# Reading the interface of a minibinder against dTDP-4-dehydrorhamnose 3,5-epimerase

The starting design is a 64-residue minibinder that lays its strands and their connecting loops against the target, dTDP-4-dehydrorhamnose 3,5-epimerase. Every structure and every verdict on binding here is computed, not measured.

Target: MSKENKHPQLIKGGIHADHRGQISFVNDMKFKTIERFYIISNSAENPLRAWQGHKIDNKYFYCMQGVIRVYFVKVDNWESPSKKLKVESVVLSANQSNILHIPEGYANAIESLEKDSKLISFSTLPLSRISEDEVRFENGMWAI

Starting binder: DEIIEVSSLEELKEQIKKKGLDINKNVKVFPSGKDWILYFPDKGIVIHVPPKSKGEKIVKELLK

The predicted pose of the binder on its target:
């Protein structure tokens, strides 16, 4: 049942502000399956990272700073994908505390819309298994 | 989950009014992919204006 309807989804959170500052939270995020995280910061000269394919890994993206557009495509064939696949996208920002969950079987592209944008990526796959998972495609594989 | 796309200045103004958005309140504008994007931080609303060259003209006219 869960396998048939896997599509990227937002896990919505919130921001609480008071005289001390603010707390951004995503209370519905569950960390039970998270193995590691890393932070992406694209240079001004190279604002786009595309296309990172993941056969097994689940990515949970959160914009810590700035504004980031995340594109995603359901890969139909890992060795010879169609170039006509539907490209969808979501805009994440530090002003809206949301996590984008991208299930396994998708390729993603990450575009920094603001200078100094930072995206944290939570991954369900340990580093030792990356070679089983990761497939890179050229930036022009799917038109954005 | 609804994508807001507009292809004219009139449509853009209609969506801004319909959603209660304020162009004078920290709106952010980005060229991105095939379109221009208006992002309204207060409401978390994104409006796409494809294609990119037409979107540029529309957005510049709106913010003139």
């Amino acid at each position: 049942m869960s396998k048939e309807n896997k599509h990227p989804q937002l896990i919505k959170g919130g921001i609480h502000a008071d005289h001390r500052g603010q707390i951004s939270f995503v209370n519905d995020m569950k960390f039970k399956t998270i193995e590691r995280f890393y932070i992406i910061s694209n240079s001004a000269e190279n604002p786009l990272r595309a296309w990172q394919g993941h056969k097994i890994d689940n990515k949970y993206f959160y914009c810590m700073q700035g504004v980031i557009r995340v594109y995603f495509v359901k890969v139909d064939n890992w060795e010879s994908p169609s170039k006509k696949l539907k490209v969808e996208s979501v805009v994440l920002s530090a002003n809206q505390s949301n996590i984008l969950h991208i299930p396994e079987g998708y390729a993603n592209a990450i575009e920094s819309l603001e200078k100094d944008s930072k995206l944290i990526s939570f991954s369900t796959l340990p580093l030792s298994r990356i070679s089983e998972d990761e497939v890179r495609f050229e930036n022009g594989m799917w038109a954005i | 989950d609804e994508i807001i796309e507009v292809s004219s200045l009139e449509e853009l103004k209609e969506q801004i009014k319909k959603k209660g958005l304020d162009i004078n309140k920290n709106v952010k504008v980005f060229p991105s992919g095939k379109d221009w994007i208006l992002y309204f931080p207060d409401k978390g609303i994104v409006i796409h204006v494809p294609p990119k060259s037409k979107g540029e003209k529309i957005v510049k006219e709106l913010l003139k």

On one binder loop, Ser32 hydrogen-bonds to the target's Arg69, Tyr71 and Glu111, while Asp35 forms a salt bridge with that same arginine. On the flanking strands, binder Phe30 and Tyr39 both rest against target Val67. Binder Lys28 pairs with target Glu114, and binder Val46 leans on target Val91.

Each mutant makes one edit to the binder and is compared with the best design so far, initially this one.

## 1. Tyr39Gln

Tyr39, on the binder's third strand, covers target Val67 and hydrogen-bonds to target Ser93. Tyr39Gln is likely a setback. The mutant has no reliable predicted placement on the target. Glutamine can still form hydrogen bonds, so the missing ingredient may be the ring's reach and packing surface.

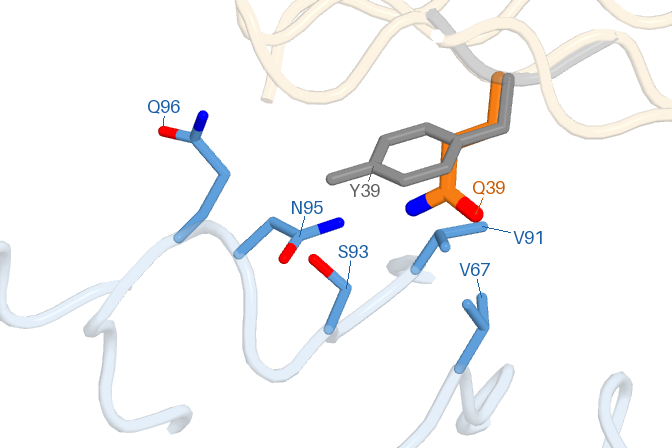
Tyr39Gln laid onto the earlier pose, with the old side chain gray, the new one orange, and target Val67, Val91, Ser93, Asn95 and Gln96 blue. The close-ups each come from a single predicted structure, whose polar contacts are dashed; the description keeps to bonds found in a majority of the models.

## 2. Asp35Asn

This edit keeps the shape of Asp35, the loop residue paired with target Arg69, but removes its charge. Here's my read on Asp35Asn: probably a loss in predicted affinity. No convincing bound arrangement emerges, which suggests that the charge itself helps position the loop.

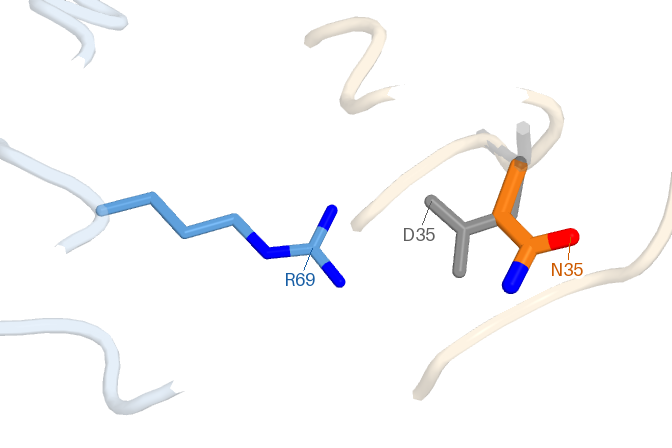
Asp35Asn laid onto the earlier pose, beside target Arg69.

## 3. Gly44His

Gly44, on the binder's fourth strand, only grazes target Gln96. Upon Gly44His, the complex is predicted to form less readily. The pose is too uncertain to read contacts from. There may be little room for a side chain here, or the backbone may need glycine's flexibility.

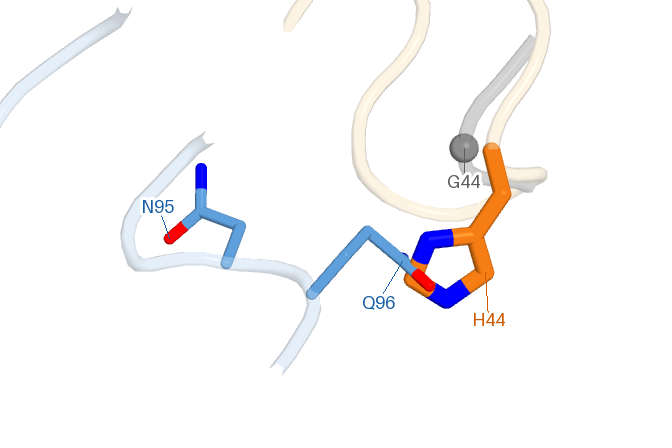
Gly44His laid onto the earlier pose, near target Asn95 and Gln96.

## 4. Ser32Asn

The small hydroxyl of binder Ser32 hydrogen-bonds with target Arg69, Tyr71 and Glu111. With Ser32Asn, this binder is expected to grip the target worse. Where it would sit is unclear, but a longer amide plausibly fits poorly among partners spaced for serine. The starting design remains the best so far.

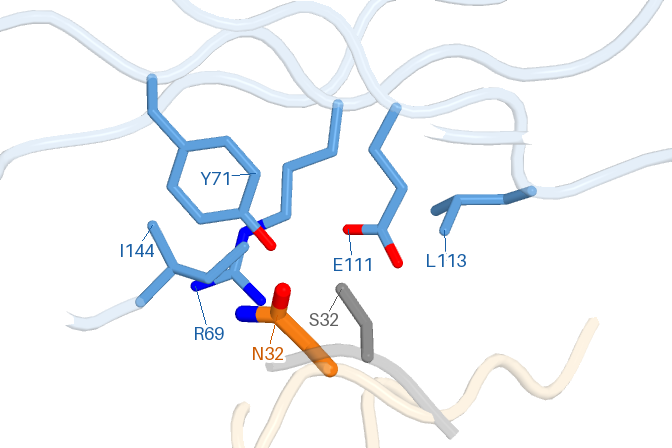
Ser32Asn laid onto the earlier pose, among target Arg69, Tyr71, Glu111, Leu113 and Ile144.

## 5. Ile3Glu

Ile3, on the binder's first strand, has no lasting contact with the target. Ile3Glu is likely a large improvement, and it is carried forward.

The glutamate lies against target Val90 and Val91 and hydrogen-bonds to the backbone of Val91. Binder Asp1 also gains a salt bridge with target Lys12. An acid beside valines may look odd, but its methylene groups can pack while its carboxylate accepts a backbone hydrogen bond. That probably anchors the first strand.

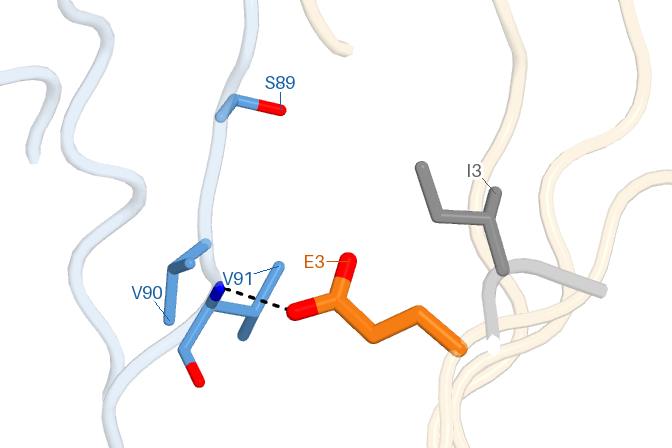
Ile3Glu with the old binder laid onto the new pose, beside target Ser89, Val90 and Val91.

## 6. Asp1Met

Asp1, at the binder's N-terminus, now touches target Lys12 and pairs with its charge. Here's my read on Asp1Met: probably a gain in predicted affinity. This becomes the best design so far.

Methionine gives up the salt bridge and settles against target Val91 and Gln96, while binder Tyr39 also comes to rest on Gln96. An exposed ion pair competes with water, so flexible nonpolar packing may be worth more here.

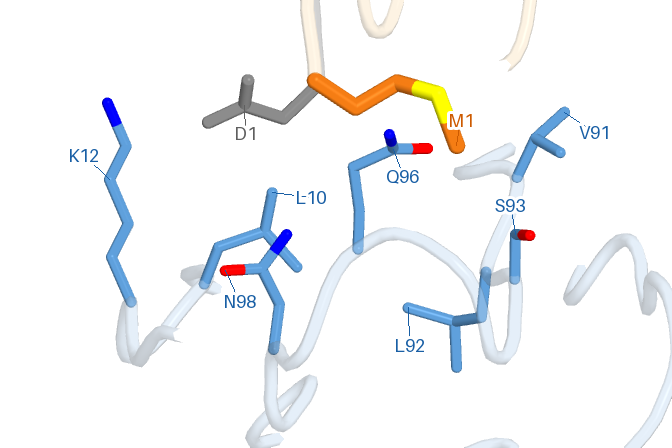
Asp1Met with nearby target residues including Lys12, Val91 and Gln96.

## 7. Tyr39Gln

In the updated binder, Tyr39 touches target Val67 and hydrogen-bonds to target Ser93 and Gln96. Upon Tyr39Gln, the modelled complex forms far less readily. Once again, no trustworthy pose appears. The added N-terminal contacts apparently cannot make up for losing this tyrosine.

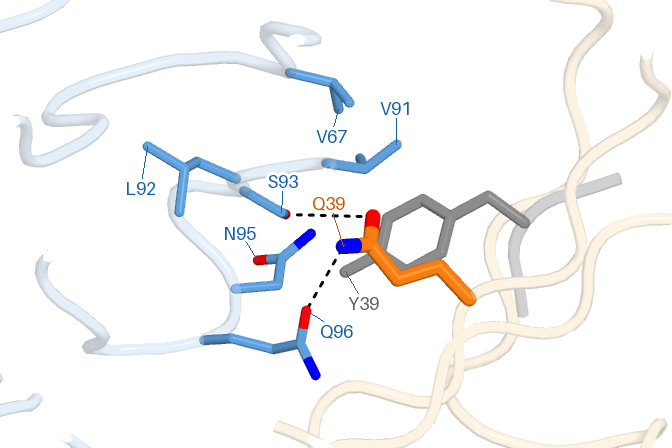
Tyr39Gln with nearby target residues including Val67, Ser93 and Gln96.

## 8. Asp35Pro

Proline now replaces the binder aspartate that pairs with target Arg69. With Asp35Pro, this binder is predicted to grip the target much worse.

Proline still touches Arg69, but the salt bridge is gone, and binder Ser32 loses its hydrogen bond to target Tyr71. Besides removing the charge, the rigid ring probably distorts the loop.

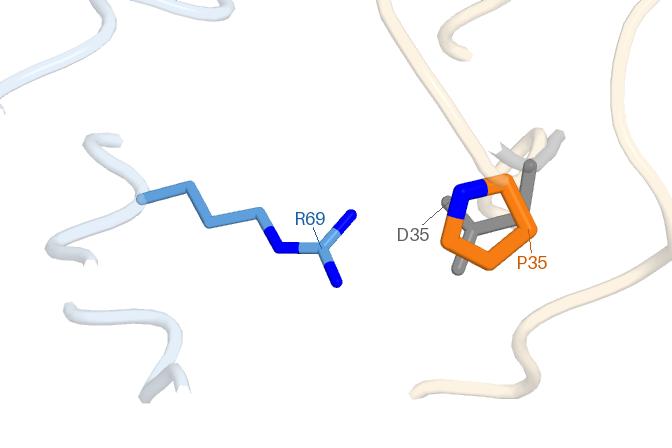
Asp35Pro beside target Arg69.

## 9. Met1Phe

Binder Met1 lies against target Val91 and Gln96, and this edit puts an aromatic ring in its place. Met1Phe is likely a setback. Phenylalanine touches the same residues, so the contacts alone don't explain the result. Perhaps a flexible chain follows this surface better than a flat ring.

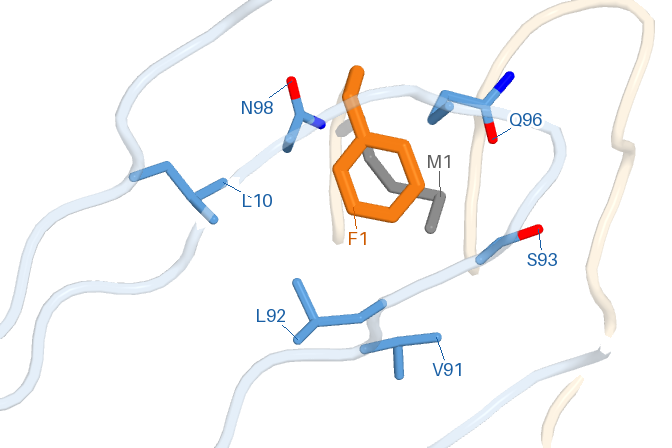
Met1Phe with nearby target residues including Val91 and Gln96.

## 10. Asp35Leu

Leucine branches much like binder Asp35, but has no charge to offer its partner, target Arg69. My read on Asp35Leu: probably a loss in computed affinity. The leucine only brushes the arginine. Asparagine, proline and leucine have all fallen short here, which points to the salt bridge as the shared loss.

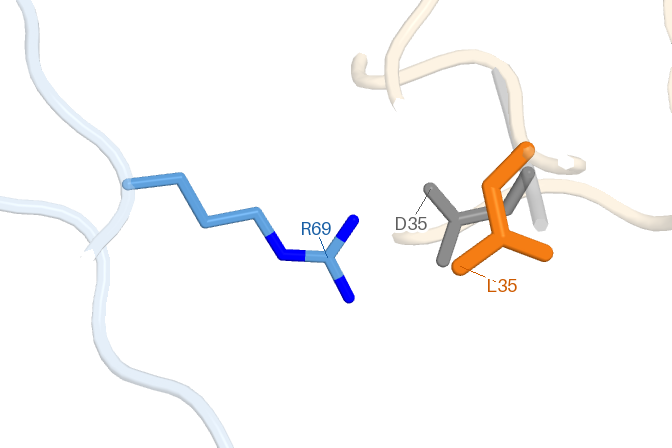
Asp35Leu beside target Arg69.

## 11. Gly44Leu

This edit adds a nonpolar side chain at binder Gly44, which hardly reaches target Gln96. Upon Gly44Leu, the complex is expected to form less readily.

Leucine meets target Asn95 and Gln96, and its neighbors rearrange. The backbone of binder Met1 gains a hydrogen bond to Gln96, but binder Tyr39 leaves Gln96 to bond with Asn95, and binder Pro41 loses its packing against Asn95. The new contacts seem to displace better ones.

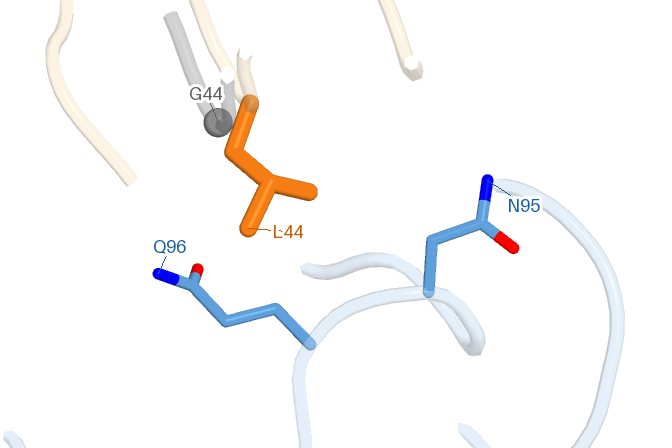
Gly44Leu near target Asn95 and Gln96.

## 12. Glu3Tyr

Binder Glu3 rests on target Val90 and Val91 and bonds to the latter's backbone. With Glu3Tyr, the predicted grip on the target is far worse. The mutant finds no dependable pose. Since both isoleucine and tyrosine trail glutamate, this spot probably rewards a well-placed hydrogen-bond acceptor more than bulk.

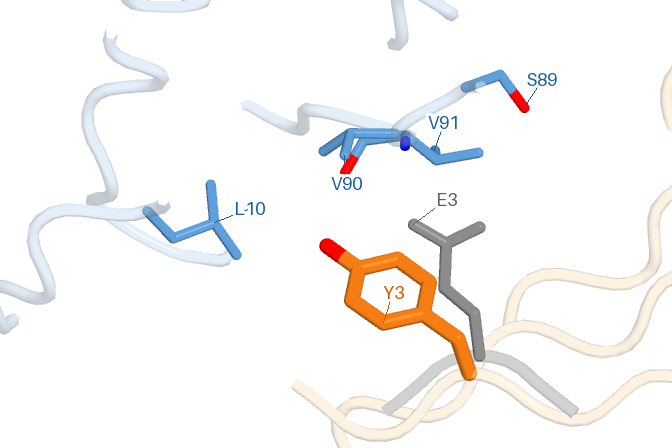
Glu3Tyr laid onto the earlier pose, near target Leu10, Ser89, Val90 and Val91.

## 13. Gly33Tyr

Gly33, in the binder loop that carries Ser32 and Asp35, makes only glancing contact with target Arg69, Tyr71, Glu111 and Ile144. Gly33Tyr is likely an improvement, and it joins Ile3Glu and Asp1Met in the best design so far.

The tyrosine nestles against target Pro47, Leu48, Glu111 and Ile144, and its backbone hydrogen-bonds to Glu111. Binder Ser32 loses its backbone bond to target Arg69, but binder His48 gains a hydrogen bond to that arginine. Binder Lys34 now bonds to the backbone of target Val87, and binder Ile37 reaches target Leu113. The ring appears to cover a largely nonpolar patch that glycine left open, though the surrounding adjustments may also help.

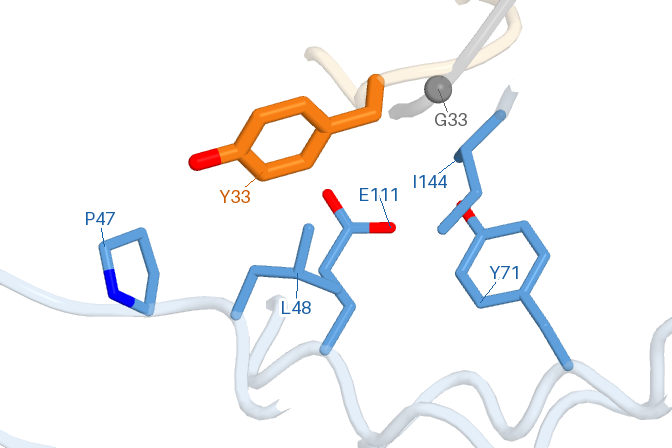
Gly33Tyr among target Pro47, Leu48, Tyr71, Glu111 and Ile144.

## 14. Phe30Leu

Phe30, on the binder's second strand, spans target Val67, Leu113 and Glu114. Here's my read on Phe30Leu: probably no real difference in predicted binding, so phenylalanine stays.

Leucine keeps Val67 and Leu113 but not Glu114. Elsewhere, binder Tyr33, Lys34 and Ile37 lose their respective contacts with target Ile144, Val87 and Arg69, at no evident cost. Covering the nonpolar pair may be this position's main job.

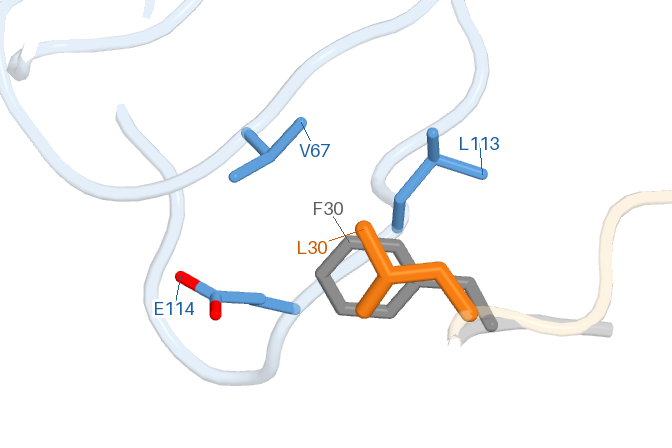
Phe30Leu against target Val67, Leu113 and Glu114.

## 15. Ile37Leu

Ile37, on the binder's third strand, sits against target Arg69 and Leu113. Upon Ile37Leu, the complex is predicted to form about as readily, and the edit is not kept. Leucine only skims target Arg69, Val91 and Leu113, suggesting that close packing here contributes little.

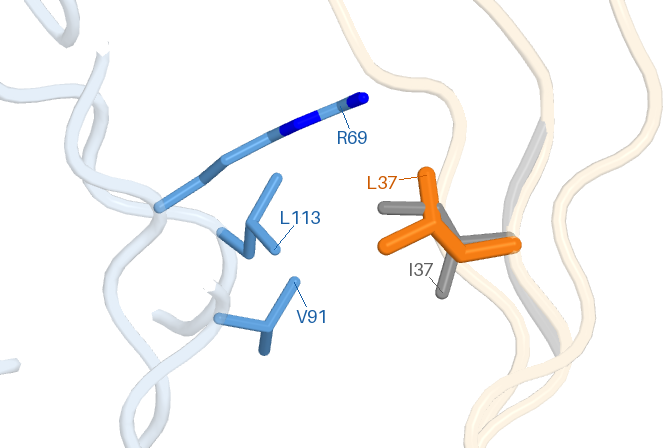
Ile37Leu near target Arg69, Val91 and Leu113.

## 16. Gly44Lys

A long, positively charged side chain now replaces binder Gly44, just within reach of target Gln96. With Gly44Lys, this binder is expected to grip the target far worse.

Lysine lies against Gln96, while binder Met1 trades its packing there for a backbone hydrogen bond. Farther off, binder Tyr33 loses target Ile144, and binder Lys34 loses its bond to target Val87. Histidine, leucine and lysine differ chemically yet all fare worse, so crowding or backbone strain is a plausible common cause.

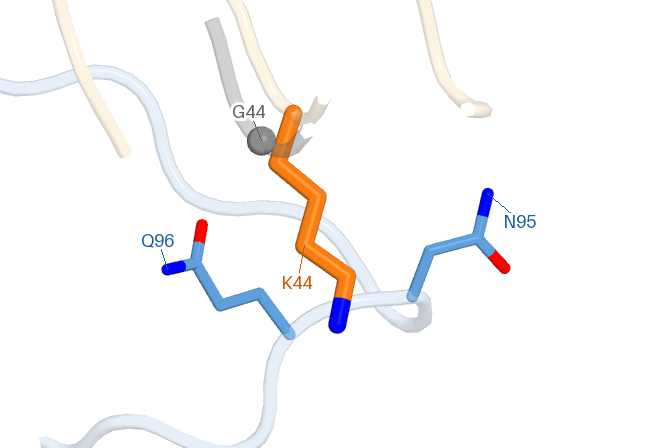
Gly44Lys near target Asn95 and Gln96.

## 17. Ser53Asp

Ser53, on the binder's second helix, makes no consistent contact with the target. Ser53Asp is likely a wash, and serine stays. Aspartate doesn't engage the target either, so its charge presumably lies too far away to matter.

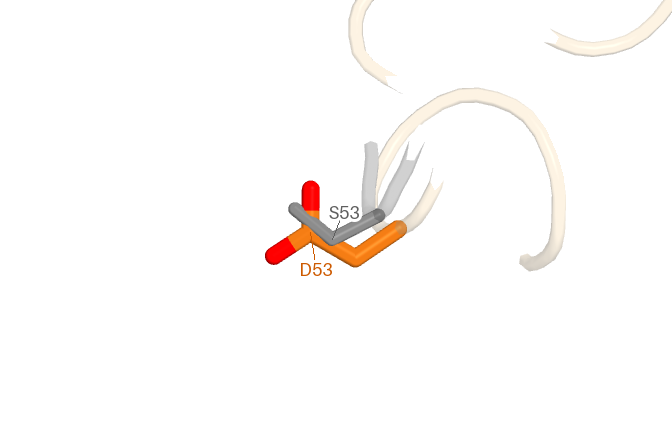
Ser53Asp, with no target residue close enough to be drawn.

## 18. Ser32Ala

This edit removes the hydroxyl through which binder Ser32 bonds to target Arg69, Tyr71 and Glu111. My read on Ser32Ala: probably a loss in modelled affinity, so it is set aside.

Alanine makes only faint contact with target Arg69, Glu111 and Leu113. Binder Ile37 and His48 also let go of Arg69, and binder Lys34 loses its bond to target Val87. With both asparagine and alanine falling behind, the position seems to need a side chain that is small and polar at once.

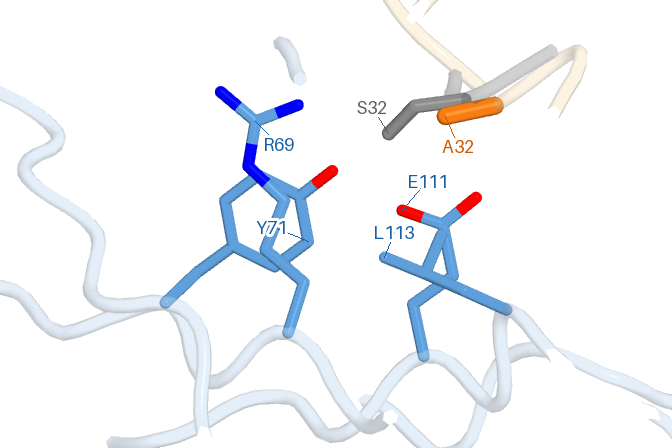
Ser32Ala among target Arg69, Tyr71, Glu111 and Leu113.

## What this target wants from a binder

The best design overall carries Asp1Met, Ile3Glu and Gly33Tyr. It is predicted to bind far better than the start, with a confidently modelled interface.

Final binder: MEEIEVSSLEELKEQIKKKGLDINKNVKVFPSYKDWILYFPDKGIVIHVPPKSKGEKIVKELLK

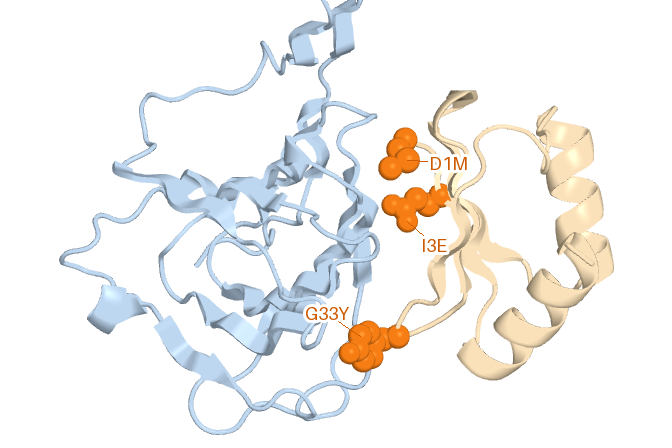
The whole final complex, with the target pale blue, the binder pale orange, and binder Met1, Glu3 and Tyr33 as orange spheres.

Around the target's Arg69, Tyr71 and Glu111, the predictions favor precise polar partners: a small hydroxyl at binder position 32 and a negative charge at 35. In the same loop, a tyrosine at 33 does well by reaching target Pro47, Leu48 and Ile144.

Along the target's stretch from Val90 to Gln96, they favor glutamate at binder position 3 to meet the backbone, flexible methionine at 1, and tyrosine at 39 to combine packing with hydrogen bonding. Nonpolar positions 30 and 37 are more forgiving, each accepting leucine, and position 53, away from the interface, tolerates aspartate.

The predictions argue against removing the charge at 35, especially with proline, and against swapping serine 32 for asparagine or alanine. They also disfavor trading tyrosine 39 for glutamine, or putting aromatic rings at 1 or 3. Position 44 looks best left as glycine, since every side chain tried there lowers predicted binding, even when it touches the target.